# Reading an antibody interface, question by question

Target: 4-carboxymuconolactone decarboxylase, from Rhodobacterales: MSERMKQGMATRRRVLGNAHVDRAEAAKDGFDAPFQEMITEAAWGHVWSRGTITDRERSMLTIALLAGLGNDAELALHVRATANTGASREDVLEALMHVAIYAGVPRANHAIGIAKRTFEEMGAA

Starting antibody Fv (heavy chain H:, light chain L:, each numbered sequentially from its first residue): VH: EVQLQQSGPELVKPGASVKMSCKASGYDFSKSFVHWVKQKPGQGLEWIGYIDPMYEDAKYNEKFKGKATLTSDKSSSTAYMELSSLTSEDSAVYYCARFGSSSYWGQGTLVTVSA VL: DIVMTQSPATLSVTPGDRVSLSCRASQSVSKEVHWYRQKSHESPRLLIKYVSTLASGIPSRFSGSGSGSDFTLSINSVEPEDVGVYYCQNTKNFILTFGSGTKLEIK

Here is the predicted structure of the unmutated complex.
Amino acid sequence: MSERMKQGMATRRRVLGNAHVDRAEAAKDGFDAPFQEMITEAAWGHVWSRGTITDRERSMLTIALLAGLGNDAELALHVRATANTGASREDVLEALMHVAIYAGVPRANHAIGIAKRTFEEMGAA
Amino acid sequence: EVQLQQSGPELVKPGASVKMSCKASGYDFSKSFVHWVKQKPGQGLEWIGYIDPMYEDAKYNEKFKGKATLTSDKSSSTAYMELSSLTSEDSAVYYCARFGSSSYWGQGTLVTVSA
Amino acid sequence: DIVMTQSPATLSVTPGDRVSLSCRASQSVSKEVHWYRQKSHESPRLLIKYVSTLASGIPSRFSGSGSGSDFTLSINSVEPEDVGVYYCQNTKNFILTFGSGTKLEIK
Repeated sequence: MSERMKQGMATRRRVLGNAHVDRAEAAKDGFDAPFQEMITEAAWGHVWSRGTITDRERSMLTIALLAGLGNDAELALHVRATANTGASREDVLEALMHVAIYAGVPRANHAIGIAKRTFEEMGAA
Repeated sequence: EVQLQQSGPELVKPGASVKMSCKASGYDFSKSFVHWVKQKPGQGLEWIGYIDPMYEDAKYNEKFKGKATLTSDKSSSTAYMELSSLTSEDSAVYYCARFGSSSYWGQGTLVTVSA
Repeated sequence: DIVMTQSPATLSVTPGDRVSLSCRASQSVSKEVHWYRQKSHESPRLLIKYVSTLASGIPSRFSGSGSGSDFTLSINSVEPEDVGVYYCQNTKNFILTFGSGTKLEIK
């Protein structure tokens, strides 16, 4: 296993949690294994593992992109991940305010609804 | 109505382990974190950690890493906490709680560690 | 970890008094401060969430204020049922910490 792959898996587990990663690894098979390995190395090893900005800042960027693109399930996952990355409720709101400006108010309103529901589930409502 | 029903009191010896339960009703158990809080007699509240039942993912106060293990069982809507290597410092009431816009607490489980 | 320091440790008052309970965080927690009351032999009960928002069913004599690292719970006119221990709680970044508590006593 390459050093980048080891680093990518460690970062993925730190950000998304061990249980989530274990479930994804158990679901991996011969069809999607090359894709999952590429993403672990590329997304988590090459991008998320960089020290130029913090896990907190990467979380805010990721949340804004997912909200703007309308990826609801991934947005909820990454709002839950803020418990690990250190992005605050205020940080998430700031990211979604940017979404309102650059991707539209209806997208931001929808994403805020998801974030509120997710924070309620986490005990931060 | 949301309820968190905890298992009964435990009298245990030093060095042993104890596992207590917190059964939830009145909401979708899989969607809300279950938090655990310690309170020694006559003392304040101390957060132990939480379990996310949706993903079986737990987070711990650093003080309790290695002491507490948090798990859950979605099919029975029950969260569990196991305390290991018990000492007299572990004698306390242990609460489970669901925090959020409304806060719901179990009735507490008394653990007494006695030689 | 953020330390939540409450003062005073004990407060003895007469019914009808206005009281203020202080909670100070060791660093800024923004508005992620909540207040609980625990009566003898009971589980804690949420009074105030996010500094100043009353929880459902809590009487209007309770109020909260503050920002950054300094927070206050006020009871405009204390009633006998308000006896108990009051805790502030920080939830910033889902690392929860409780203050040491303020015991409110009558007389």

Structures and outcomes alike are computed, not measured: each verdict on binding is a forecast read from a modelled interface.

## Heavy CDR2, facing the target's arginines

Q: Step 1 makes two replacements in heavy CDR2, H:M54L/H:E56D. In the parent, H:M54 packs against the target's R80, while H:E56 only grazes A19. Could H:M54L/H:E56D cost the binder some of its grip on the target?

A: No, the predicted grip tightens, and by a large margin; both replacements are carried forward. H:L54 still packs against R80, and H:D56 now forms a salt bridge with the target's R23. Position 56 is acidic before and after, so the shorter side chain may simply suit R23 better. The two changes arrive together, so neither can be given the credit alone.

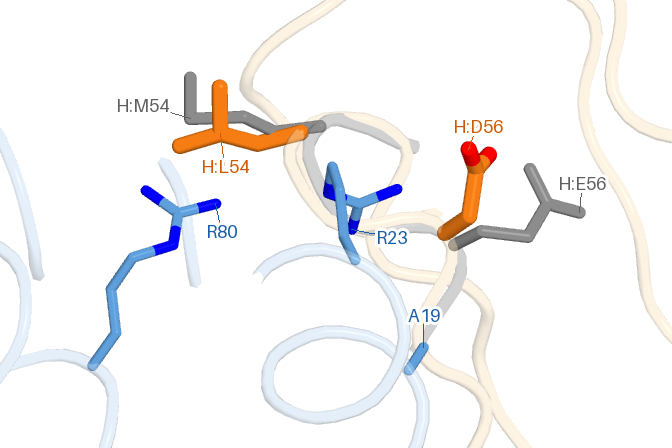
Close-up of H:M54L/H:E56D with the target's A19, R23 and R80; old side chains are gray, new ones orange and target residues blue. The close-ups each come from a single predicted structure, whose polar contacts are dashed; the discussion ignores those that don't recur across predictions.

## Heavy CDR3 and CDR1, at the target's C-terminal end

Q: Step 2 turns to heavy CDR3 with H:R98Y/H:S101F. H:R98 forms a salt bridge with the target's E120, and H:S101 hydrogen-bonds to the same glutamate through both its backbone and its side chain. Is H:R98Y/H:S101F likely to strengthen binding?

A: No, it probably weakens it, and the predicted loss is large. The parent stays. The model no longer places the binder with confidence, so there are no new contacts to interpret. A plausible reason is that tyrosine lacks arginine's positive charge and phenylalanine lacks serine's hydroxyl, leaving E120 poorly matched.

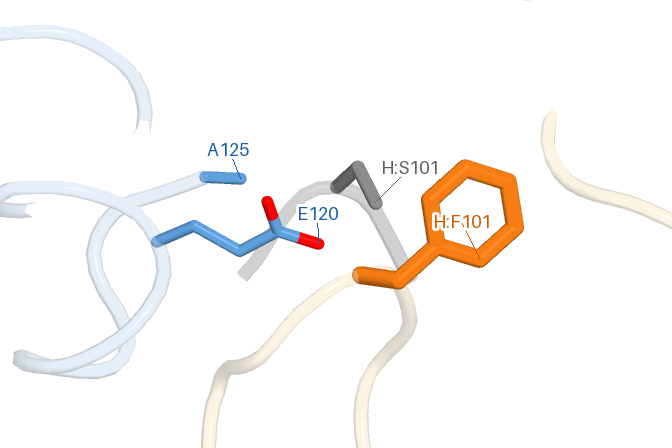
Close-up of H:S101F with the target's E120 and A125.

Q: Step 3 spreads over all three heavy CDRs: H:K31H/H:D57L/H:S101V. H:K31 hydrogen-bonds to the target's R80 through its backbone and packs on E121. H:D57 packs on G17 and A19, and H:S101 makes its two hydrogen bonds to E120. What does H:K31H/H:D57L/H:S101V do to binding?

A: It weakens binding heavily, by prediction, and the parent is kept. Again the model finds no placement it trusts, so the new side chains cannot be assigned contacts. Valine, like phenylalanine, cannot supply the side-chain hydrogen bond that serine offers E120, which may contribute. With three changes at once, the share of each is unknown.

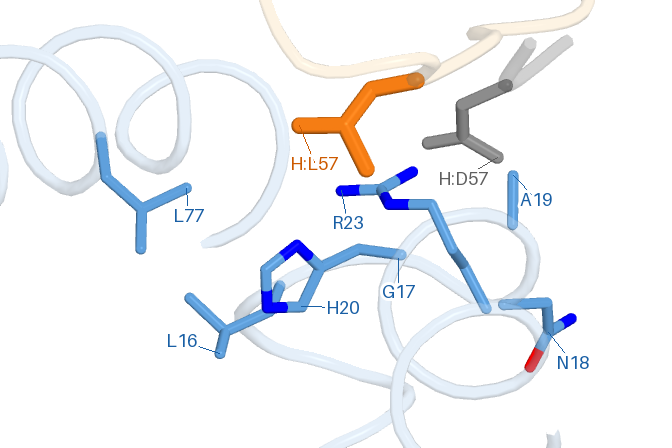
Close-up of H:D57L with the target's L16, G17, N18, A19, H20, R23 and L77.

Q: Step 4 is a single replacement in heavy CDR1, H:S32F. The small H:S32 does no more than brush the target's E121. Does H:S32F disrupt the binder's association with the target?

A: No, association is promoted, according to the prediction, by a clear though not dramatic amount, and H:F32 joins the parent. The new ring packs on both E120 and E121. Elsewhere, H:H35 gains a side-chain hydrogen bond to the backbone of G123, and H:F99 extends its packing to A124 and A125, while L:Y50 gives up its contacts with A124. The likely reason is size: phenylalanine covers surface that serine cannot reach.

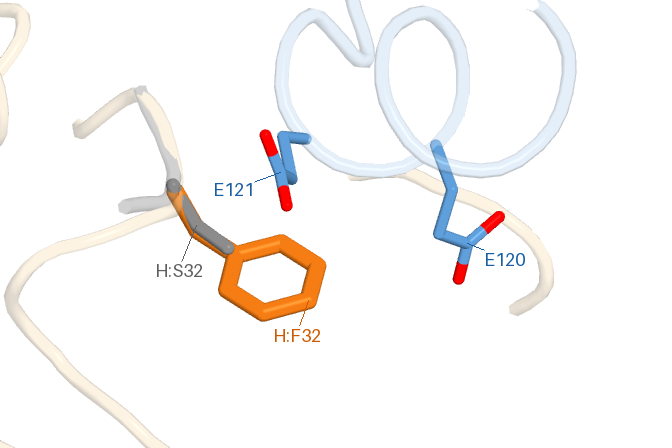
Close-up of H:S32F with the target's E120 and E121.

## Heavy CDR2 and light CDR2, on either side of the site

Q: Step 5 changes one residue in each chain, H:K59N/L:Y50L. The side chain of H:K59 hydrogen-bonds to the backbone of the target's A83. L:Y50 hydrogen-bonds to R89 and packs against it. Is H:K59N/L:Y50L harmful or helpful?

A: Harmful, apparently: the model predicts a plain loss, and the parent stands. H:N59 merely skims A83 and N84, and L:L50 leaves R89 to pack on A125. The salt bridge from H:R98 to E120 also disappears. Asparagine is shorter than lysine, and leucine has no hydroxyl, so both original hydrogen bonds are probably hard to replace. The step does not show which loss matters more.

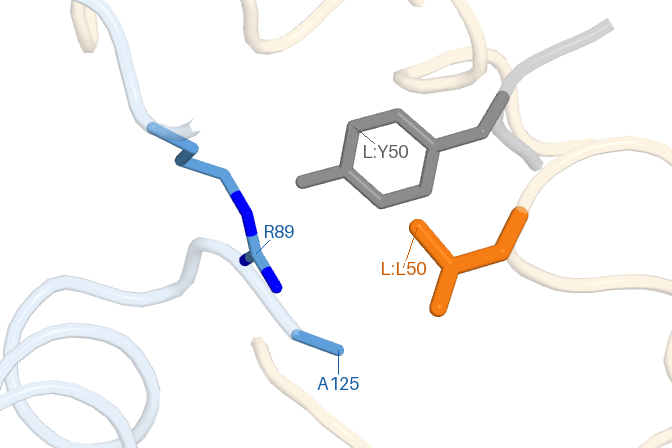
Close-up of L:Y50L with the target's R89 and A125.

Q: Step 6 returns to heavy CDR2 with H:Y55P/H:D57L. H:Y55 hydrogen-bonds to the target's R23 through its backbone and packs on R23, L77 and R80; H:D57 packs on G17 and A19. Classify the effect of H:Y55P/H:D57L on interface affinity: enhancing, neutral, or detrimental?

A: Detrimental, and strongly so in the prediction; neither replacement is kept. H:P55 pairs backbone to backbone with A19 but loses the packing on R23, L77 and R80. H:L57 makes only glancing contact with G17 and N84. H:H35 and H:F99 lose contacts at the C-terminal end too. Proline's smaller, non-aromatic side chain probably cannot cover what tyrosine covered, though H:D57L may share the blame.

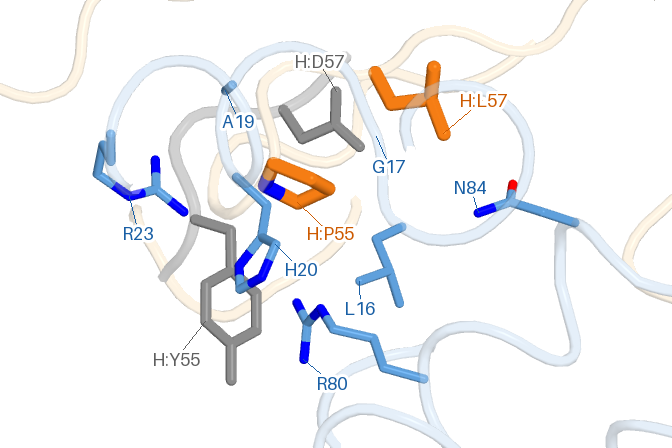
Close-up of H:Y55P/H:D57L with the target's L16, G17, A19, H20, R23, R80 and N84.

## The tip of heavy CDR3 and the middle of heavy CDR1

Q: Step 7 adds a side chain where there was none: H:G100S, in heavy CDR3. H:G100 sits lightly against the target's E120, G123 and A125. Could H:G100S cost the binder some of its grip on the target?

A: Yes, the grip is predicted to loosen, by a plain amount, so glycine remains in the parent. H:S100 does pack on E120, and H:D56 forms a salt bridge with R23 that the parent's model lacks. Yet H:R98 loses its salt bridge with E120, and L:Q89 and L:L96 lose their contacts with A124. Perhaps the added bulk shifts neighbours that fit well around glycine.

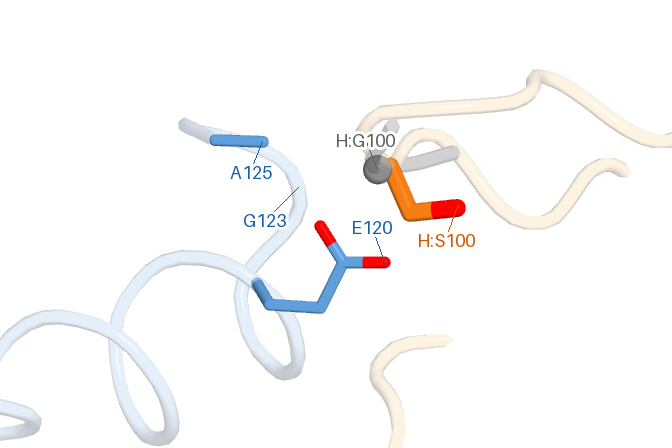
Close-up of H:G100S with the target's E120, G123 and A125.

Q: Step 8 places a charge in heavy CDR1, H:F33R. H:F33 pairs backbone to backbone with the target's E121 and packs on M122. Is H:F33R likely to strengthen binding?

A: No, it probably weakens it, with a large predicted drop, and the parent is unchanged. H:R33 keeps both of those contacts but now lies close to the target's R80. Two positive charges repel, which is the likely problem. Hydrogen bonds from H:H35 to G123 and from H:K59 to A83 are lost as well.

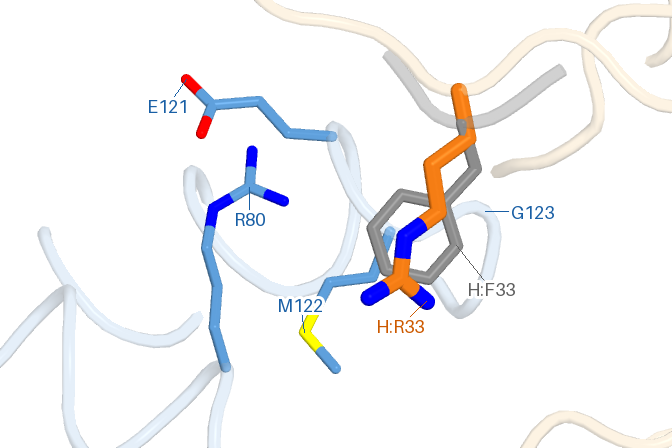
Close-up of H:F33R with the target's R80, E121, M122 and G123.

## Charge and packing across several loops

Q: Step 9 combines H:L54E/H:Y55E/H:F99L. H:L54 packs on the target's R80. H:Y55 hydrogen-bonds to R23 through its backbone and packs on R23, L77 and R80. H:F99 packs on G123, A124 and A125. What does H:L54E/H:Y55E/H:F99L do to binding?

A: It weakens binding, and the predicted loss is large; the parent stays. This happens even though H:E54 gains a salt bridge with R80 and H:E55 gains one with R23. H:L99 hardly meets G123, H:K31 loses its contacts with R80 and E121, and H:H35 loses G123. The new charge pairs evidently do not make up for these losses in the model, but the contacts do not say which replacement is responsible.

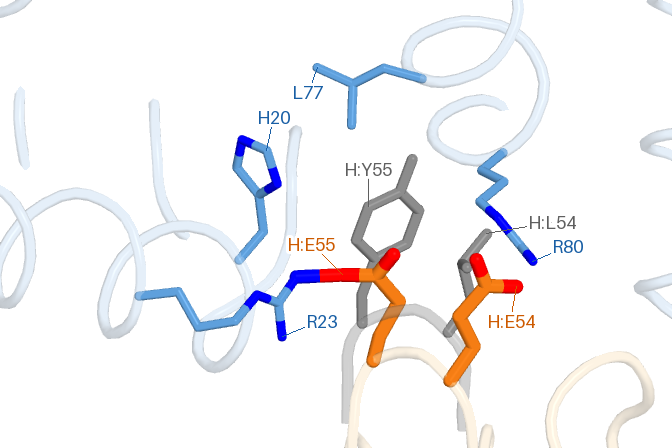
Close-up of H:Y55E/H:L54E with the target's H20, R23, L77 and R80.

Q: Step 10 touches both chains: H:F32K/L:K49F/L:F94M. H:F32 packs on the target's E120 and E121. L:K49, a framework residue, has no steady contact, and L:F94, in light CDR3, packs on A83, M122 and A124. Does H:F32K/L:K49F/L:F94M disrupt the binder's association with the target?

A: Yes, association is disrupted, severely by the model's estimate, and nothing is carried forward. H:K32 forms a salt bridge with E120 but no longer packs on E121. L:F49 just reaches A125, and L:M94 keeps A83 and M122 but not A124. H:K31 and H:H35 lose their contacts again. Exchanging aromatic surface for a charge and a flexible chain may be a poor trade, though the three effects cannot be separated.

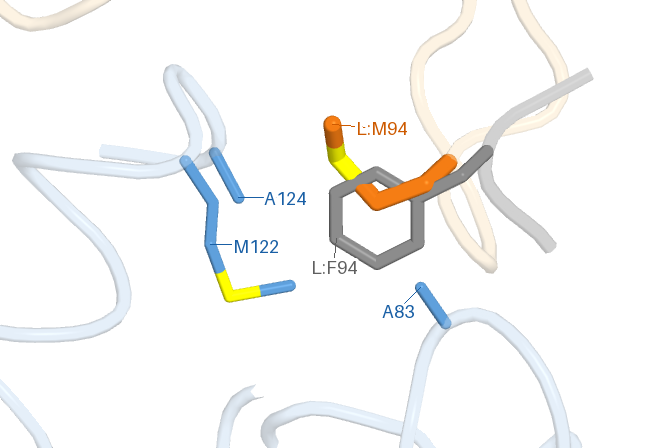
Close-up of L:F94M with the target's A83, M122 and A124.

Q: Step 11 is another trio: H:F33W/H:Y55E/L:T91S. H:F33 pairs backbone to backbone with the target's E121 and packs on M122. H:Y55 has its backbone hydrogen bond to R23 and its packing on R23, L77 and R80. L:T91, in light CDR3, packs on A124. Is H:F33W/H:Y55E/L:T91S harmful or helpful?

A: Helpful, apparently, with a large predicted gain, and all three replacements enter the parent. H:W33 keeps the pairing with E121 and packs on A83 as well as M122. H:E55 keeps its backbone bond to R23, adds a salt bridge to it, and hydrogen-bonds to H20. L:S91 only skims A124, and L:Y50 loses its hydrogen bond to R89. A larger aromatic ring at 33 and a negative charge facing R23 are the likely benefits, but the trio is not taken apart.

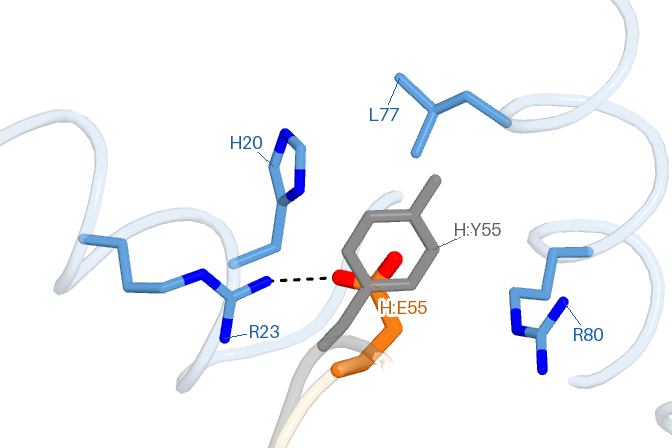
Close-up of H:Y55E with the target's H20, R23, L77 and R80.

## The light chain's edge

Q: Step 12 stays in the light chain, L:Y50E/L:F94V. L:Y50 packs on the target's R89, and L:F94 packs on A83, F119 and M122. Classify the effect of L:Y50E/L:F94V on interface affinity: enhancing, neutral, or detrimental?

A: Detrimental, with a large predicted loss; the parent holds. L:E50 does form a salt bridge with R89, but L:V94 reaches only M122. L:N93 picks up contacts around T82, G86 and A87, while the heavy chain loses several of its own. Valine is probably too small to fill phenylalanine's place, although L:Y50E could also contribute.

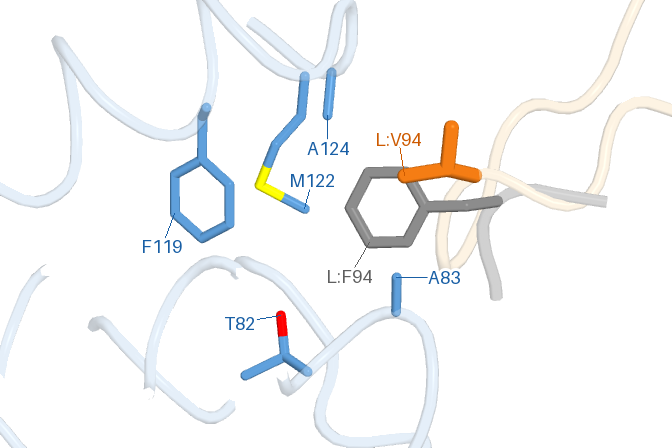
Close-up of L:F94V with the target's T82, A83, F119, M122 and A124.

## Beneath the C-terminal end

Q: Step 13 is H:H35L alone, in heavy CDR1. The side chain of H:H35 hydrogen-bonds to the backbone of the target's G123. Could H:H35L cost the binder some of its grip on the target?

A: Yes, the grip loosens greatly in the prediction, and histidine is retained. H:L35 has no steady contact with the target, and H:K31 and H:L54 lose theirs. Leucine's side chain cannot hydrogen-bond, which fits the loss at G123.

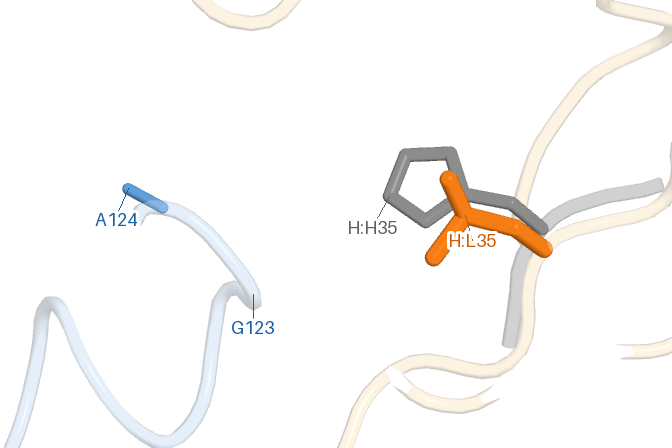
Close-up of H:H35L with the target's G123 and A124.

Q: Step 14 tests H:F99L alone, in heavy CDR3. H:F99 packs on the target's G123, A124 and A125. Is H:F99L likely to strengthen binding?

A: No, probably neutral: predicted binding is about the same, and the parent keeps phenylalanine. H:L99 still packs on A124 and A125, and L:Y36 and L:Y50 gain contacts with A125 and R89. Leucine is also hydrophobic, which may be enough here.

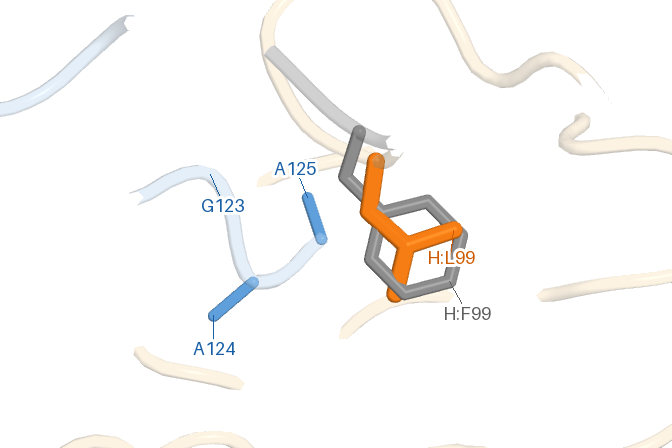
Close-up of H:F99L with the target's G123, A124 and A125.

## The best design

The overall best is the parent that emerged from step 11, carrying H:M54L/H:E56D, H:S32F and H:F33W/H:Y55E/L:T91S. It is predicted to bind far better than the start.

Best design: VH: EVQLQQSGPELVKPGASVKMSCKASGYDFSKFWVHWVKQKPGQGLEWIGYIDPLEDDAKYNEKFKGKATLTSDKSSSTAYMELSSLTSEDSAVYYCARFGSSSYWGQGTLVTVSA VL: DIVMTQSPATLSVTPGDRVSLSCRASQSVSKEVHWYRQKSHESPRLLIKYVSTLASGIPSRFSGSGSGSDFTLSINSVEPEDVGVYYCQNSKNFILTFGSGTKLEIK

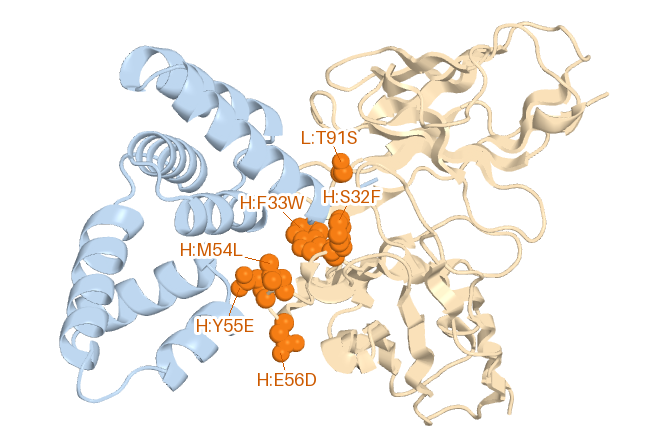
The whole final complex, target pale blue and binder pale orange, with the side chains that differ from the start as orange spheres.

## What this target wants from a binder

At the C-terminal end, the predictions favor aromatic surface at H:32 and H:33, over E120, E121 and M122. Arginine at H:33, near R80, is the clearest thing to avoid. Histidine at H:35 should stay for its bond to G123, and glycine at H:100 should stay small. Serine at H:101 suits E120; both hydrophobic substitutes appear only in losing combinations. H:99 needs a hydrophobic side chain, and leucine serves about as well as phenylalanine.

Around R23 and R80, the predictions favor leucine at H:54 and an acid at H:55. The evidence for H:55 is mixed, since glutamate appears in one losing trio and one winning trio. Aspartate at H:56 came in with a gain, but its salt bridge to R23 is absent from the final model. Keeping H:D57 is prudent, as leucine there only ever accompanies losses.

On the light chain, the predictions favor tyrosine at L:50 beside R89 and phenylalanine at L:94 over A83, F119 and M122, though their substitutes were never tried alone. The broadest lesson is that a new salt bridge does not guarantee a gain: several losing steps formed one while packing or hydrogen bonds disappeared elsewhere.